A glutamate on this target, a bacterial NHR domain-containing protein, meets its minibinder in two ways at once: its backbone pairs with a binder strand while its side chain forms a salt bridge.

The target sequence: MSNPEPAQNLFARPLELPQLLSVQSQAIVSRILVKHPSGSITLFAFDEGQSVEEHTAPFDAMIHVLEGEAEVSIAGEWHLVRAGEAILLPANVPHAIRAPKAFKMVLVMLRRPSQ

The starting binder, 72 residues long: ERRVRRYQIAPVVLDVDEETDTFVFRRRPGARIVAVPFDNDIYLAAYDPDDGVAPEVYALRLREILALRRRR

Modelled complex:
Amino acid sequence: MSNPEPAQNLFARPLELPQLLSVQSQAIVSRILVKHPSGSITLFAFDEGQSVEEHTAPFDAMIHVLEGEAEVSIAGEWHLVRAGEAILLPANVPHAIRAPKAFKMVLVMLRRPSQ
Amino acid sequence: ERRVRRYQIAPVVLDVDEETDTFVFRRRPGARIVAVPFDNDIYLAAYDPDDGVAPEVYALRLREILALRRRR
Repeated sequence: MSNPEPAQNLFARPLELPQLLSVQSQAIVSRILVKHPSGSITLFAFDEGQSVEEHTAPFDAMIHVLEGEAEVSIAGEWHLVRAGEAILLPANVPHAIRAPKAFKMVLVMLRRPSQ
Repeated sequence: ERRVRRYQIAPVVLDVDEETDTFVFRRRPGARIVAVPFDNDIYLAAYDPDDGVAPEVYALRLREILALRRRR
């Protein structure tokens, strides 16, 4: 019998992403799945009422809602993003996130090449 | 067996599970959560505007905790 891989080794196996983290009371939970200088893939779970204030970042990003629903502002315009939906955030455009209900999401960030 | 380390950096309590790279940000009422760019990544931090401490000071402290974690 081969040695089992550590529980935190997530490569090369199917993942049930919503099961990898839980919403926690009055908290935002994040779990980094992959992180490289070129980009990252991170899971988030927001409790109802949590938010991240408007900011910019030098990454193109995708927010993909796995469970629940999120509200995402892009350039001052709010969008409802439901489970199964995604929204793309262009680099350097102001955005914000809020949780009218608890939700889980995947965040993919890609760094634009230097220039 | 998992080990969760707790850091108390007003206005936030941060639980870190280093085996799963999981971070739990809890803030006291009135604190706000901001995104803080750090080393080609975006980190969440909390600050309380009434503390008189600039959000950049909180970001520096968070970077220090994360740097120590990576060295261990």

Every structure and change in binding here is predicted by computation, and none is confirmed by measurement. Each step compares one mutation with the parent sequence, meaning the best design so far.

The first step is V34->R, in the binder's fourth strand, where valine rests against that glutamate, target E53. With this mutation, the complex is predicted to form about as readily, and the parent sequence stays. Arginine only grazes target V52 and E53, suggesting that the valine's contact contributes little.

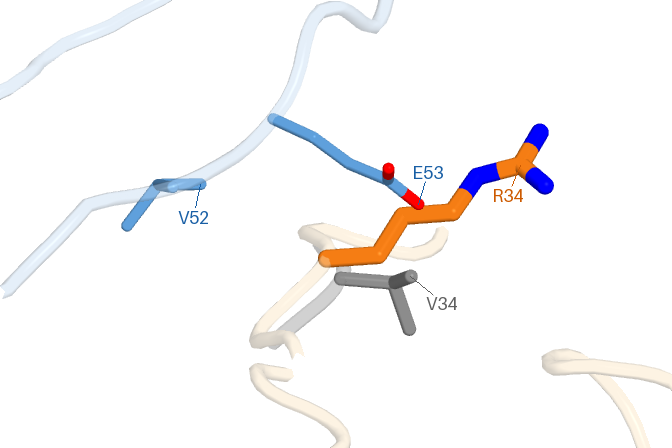
V34->R beside target V52 and E53, with the old side chain gray, the new one orange and target residues blue. Only one of the repeated predictions is pictured each time, with dashes for its possible hydrogen bonds; the description keeps to bonds found in a majority of the models.

D41->V, in the fifth strand, replaces an aspartate that forms a salt bridge with target K35. The mutation pushes predicted binding upward and joins the parent sequence. Valine lies against target I32 and K35, while binder D39 takes over the salt bridge. A nonpolar group probably suits the isoleucine and the lysine's hydrocarbon stem better than a charge does.

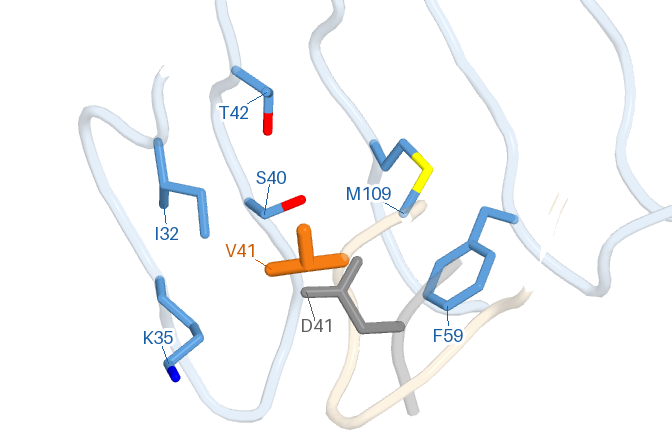
D41->V among target I32, K35, T42 and M109.

N40->D changes a loop asparagine that hydrogen-bonds to target R111 and the backbone of H36 and P37, and touches target G39 and F59. Scoring suggests far poorer binding, so asparagine stays. The variant has no reliable modelled placement. Aspartate's side chain cannot donate hydrogen bonds, which may be what the target backbone requires.

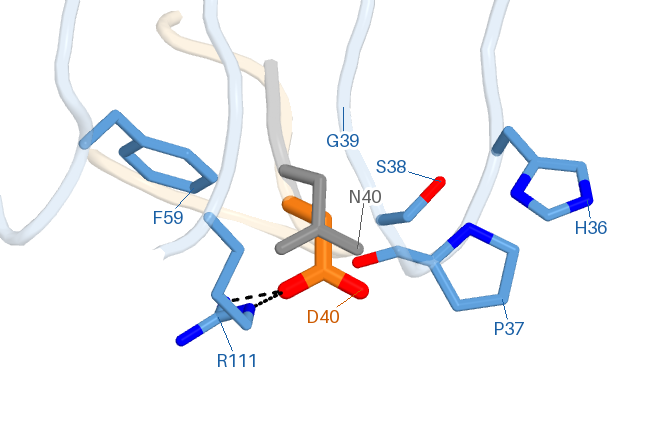
N40->D near target H36, P37, G39, F59 and R111.

D21->Q falls in the third strand, where aspartate touches target I32 and pairs with its backbone. The complex is expected to form far less readily, and the mutation is dropped. How this variant would sit is uncertain, and the old contacts do not explain the loss, since glutamine could make the same backbone bond.

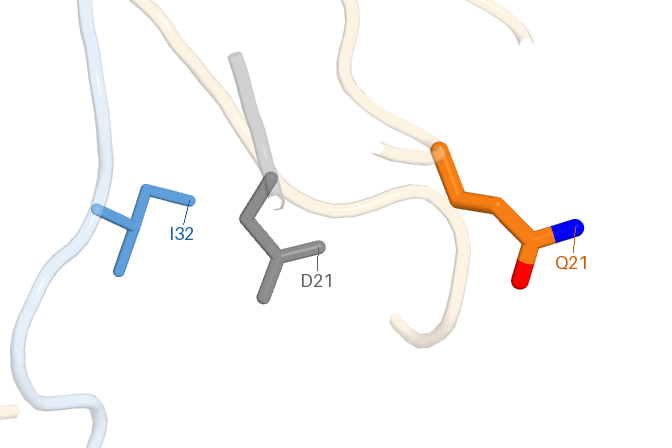
D21->Q by target I32, with the variant overlaid on the parent's pose.

R32->L swaps out the fourth-strand arginine that forms the salt bridge with target E53. Basically, predicted binding goes nowhere, and the parent sequence stands. Leucine still leans on that glutamate, though the bridge disappears, as do the contacts binder Y47 makes there. The charge pair therefore seems dispensable.

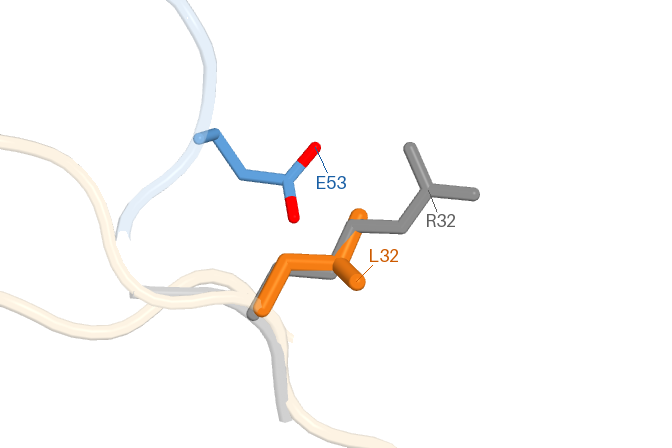
R32->L next to target E53.

F25->Y adds a hydroxyl to a third-strand residue whose backbone pairs with target I28. Scoring points to far better binding, and tyrosine is carried forward. The pairing is unchanged; elsewhere, binder T20 regains a backbone hydrogen bond to target R31 and binder D21 stops packing against target I32. These small shifts do not account for so large a gain.

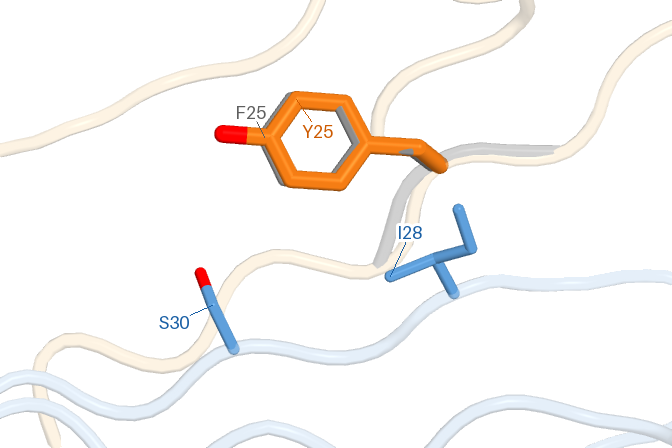
F25->Y alongside target I28 and S30.

A35->V enlarges a fourth-strand alanine that sits against target H55. The modelled complex forms about as readily, so alanine remains. Valine keeps the histidine contact, while binder I42 gains target F44 and binder L44 loses target V52, changes that may offset each other.

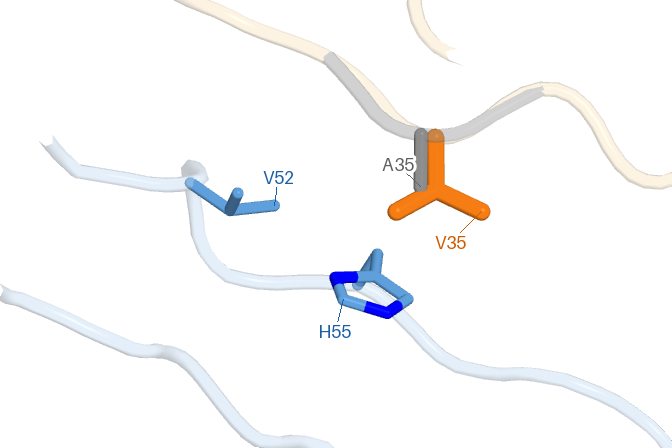
A35->V with target V52 and H55.

N40->Q lengthens the loop residue that bonds to target H36, P37 and R111. This sends predicted binding sharply downward and is set aside. No dependable pose emerges. Glutamine keeps the amide but carries it one carbon farther out, so, taken with the aspartate result, the site appears to need both asparagine's chemistry and its length.

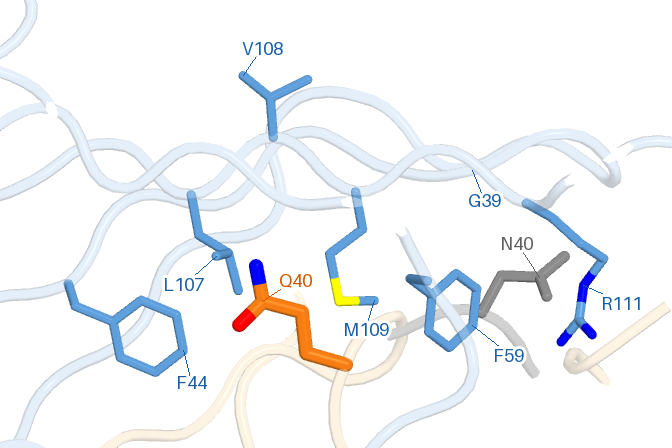
N40->Q overlaid on the parent's pose, near target G39, F59, M109 and R111.

L44->K puts a charge in the fifth strand, where leucine nestles against target I28 and V52. The calculation suggests much poorer binding, and leucine is retained. Lysine finds no lasting contact, the binder shifts, and binder I33 loses its hold on the same two residues. This greasy patch probably offers a charge nothing to replace the water it would shed.

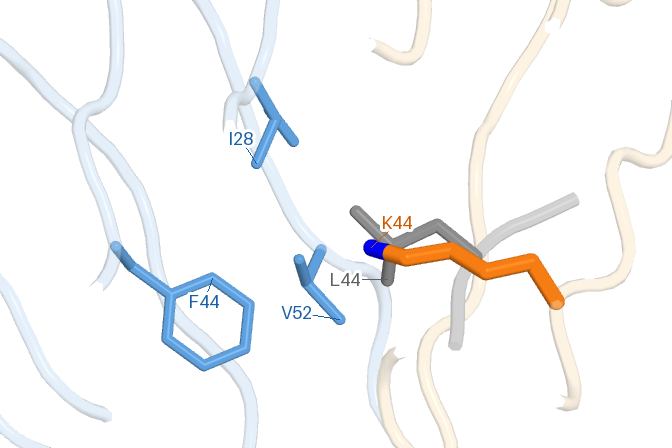
L44->K facing target I28, F44 and V52.

R27->E reverses the charge of a third-strand arginine that hydrogen-bonds to target Q50. The complex is predicted to form about as readily, leaving the parent sequence unchanged. Glutamate merely brushes target Q26 and Q50, so neither the hydrogen bond nor the positive charge looks important.

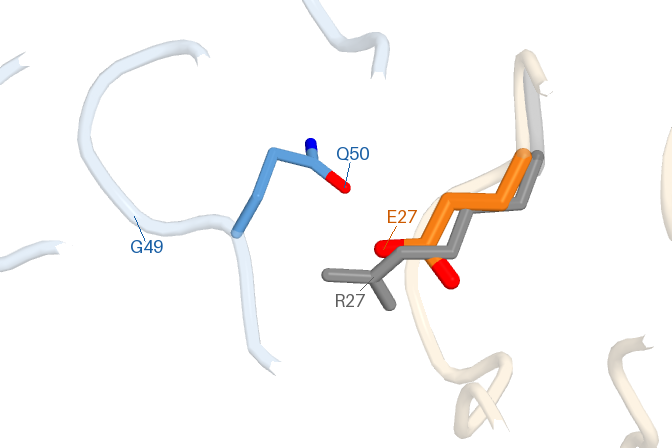
R27->E close to target G49 and Q50.

V41->D restores the starting aspartate where valine touches target I32 and K35. Computed binding drops steeply, and valine stays. Aspartate still meets target I32 and hydrogen-bonds to target T42, but binder N40 slips off target G39 and F59. The new bond apparently cannot repay the cost of a partly buried charge and a disturbed neighbor.

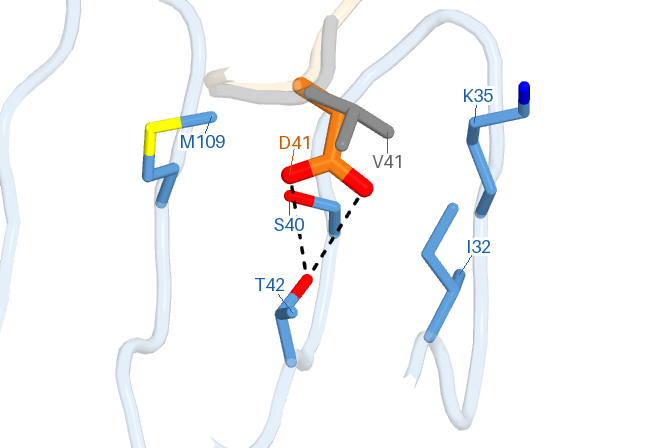
V41->D amid target I32, K35, S40 and T42.

R27->P trades the arginine bonded to target Q50 for proline. Scoring suggests better binding, and the mutation enters the parent sequence. Proline makes only glancing contact with target Q26 and Q50, just as glutamate does. Its advantage may instead come from its ring, which could hold the binder's backbone in a suitable shape.

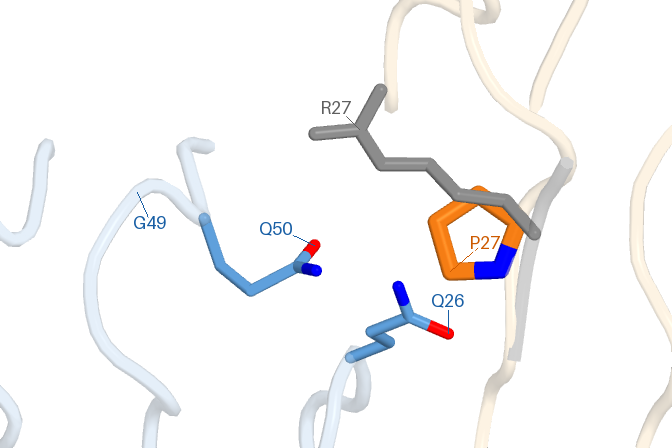
R27->P beside target Q26, G49 and Q50.

V41->D now comes up in the proline-bearing parent sequence, where valine still contacts target I32 and K35. The complex is expected to form much less readily, so the mutation is left behind. Aspartate again bonds to target T42, while binder N40 loses its links to target H36 and G39. That supports the idea that a charge here unsettles the adjacent loop.

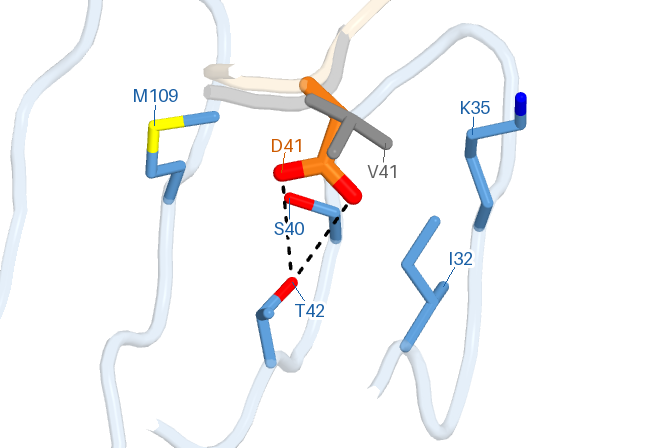
V41->D shown with target I32, K35, T42 and M109.

V41->M places a longer nonpolar side chain where valine meets target I32 and K35. It pushes predicted binding downward and is not kept. Methionine touches both residues, but the salt bridge to target K35 passes from binder D39 to binder D21. Being hydrophobic seems insufficient, and valine's compact shape probably fits better.

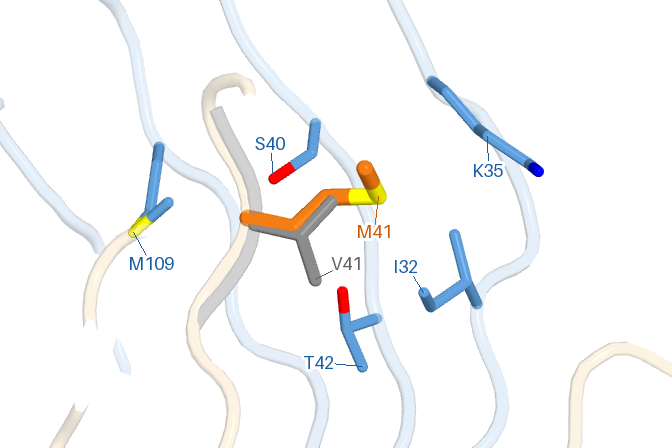
V41->M near target I32, K35 and M109.

R32->K exchanges one positive residue for another at the salt bridge with target E53. Scoring indicates far poorer binding, and arginine remains. The variant cannot be placed with confidence. Because leucine is tolerated here with no charge at all, a lost bridge would not explain the result, and the cause stays unclear.

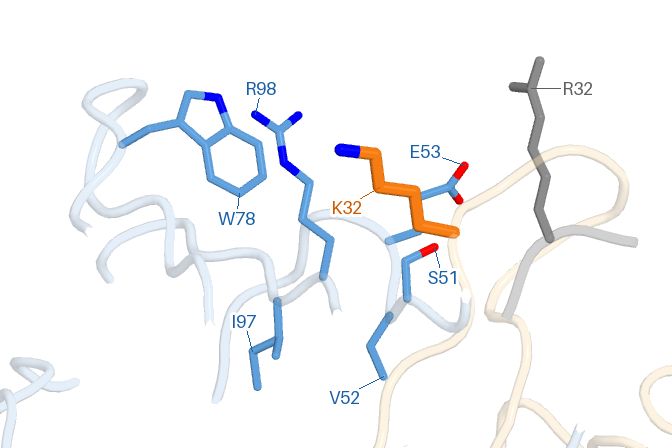
R32->K overlaid on the parent's pose, by target S51, V52 and E53.

A10->G removes a methyl group from a binder loop residue with no consistent target contact. The complex is predicted to form more readily, and glycine is adopted. It makes no steady contact either, so the interface offers no explanation, though glycine's backbone freedom might ease the loop.

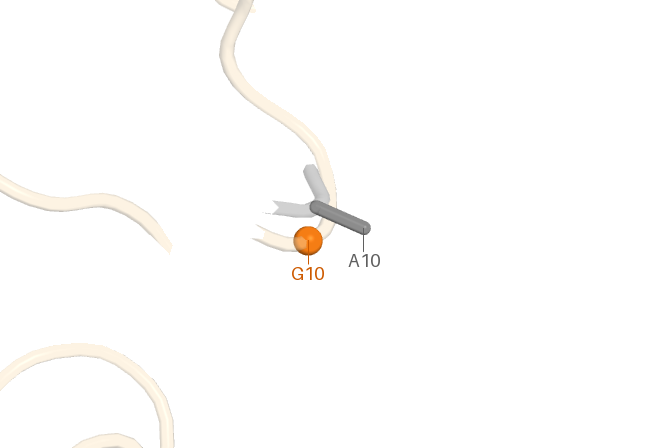
A10->G, with no target residue near enough to draw.

The best design overall is A10->G/F25->Y/R27->P/D41->V. Its modelled interface is confident, and it is predicted to bind far better than the start.

Its sequence: ERRVRRYQIGPVVLDVDEETDTFVYRPRPGARIVAVPFDNVIYLAAYDPDDGVAPEVYALRLREILALRRRR

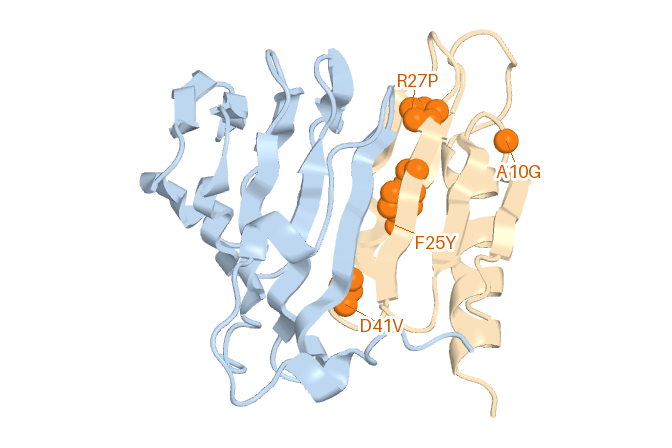
The whole final complex, target pale blue and binder pale orange, with side chains that differ from the start as orange spheres.

For this target, the predictions favor a binder built on backbone pairing: binder positions 21, 23 and 25 run along target I32, S30 and I28, and binder I33 pairs with target E53. Side chains in and around those pairings matter in ways the contacts do not reveal. Tyrosine is strongly preferred to phenylalanine at binder position 25, aspartate to glutamine at 21, and arginine or leucine to lysine at 32.

They also favor asparagine at binder position 40, bonding to the backbone of target H36 and P37 and to target R111. Next to it belongs a compact nonpolar residue at 41, against target I32 and K35, with binder D39 supplying the lysine's charge partner. Leucine at binder position 44 covers target I28 and V52. Proline at binder position 27 and glycine at 10 help predicted binding, perhaps through backbone shape, while 34 and 35 tolerate the substitutions tried. The changes to avoid in the binder are altering the length or chemistry of N40, lengthening the side chain at 41, and putting a charge at 41 or 44.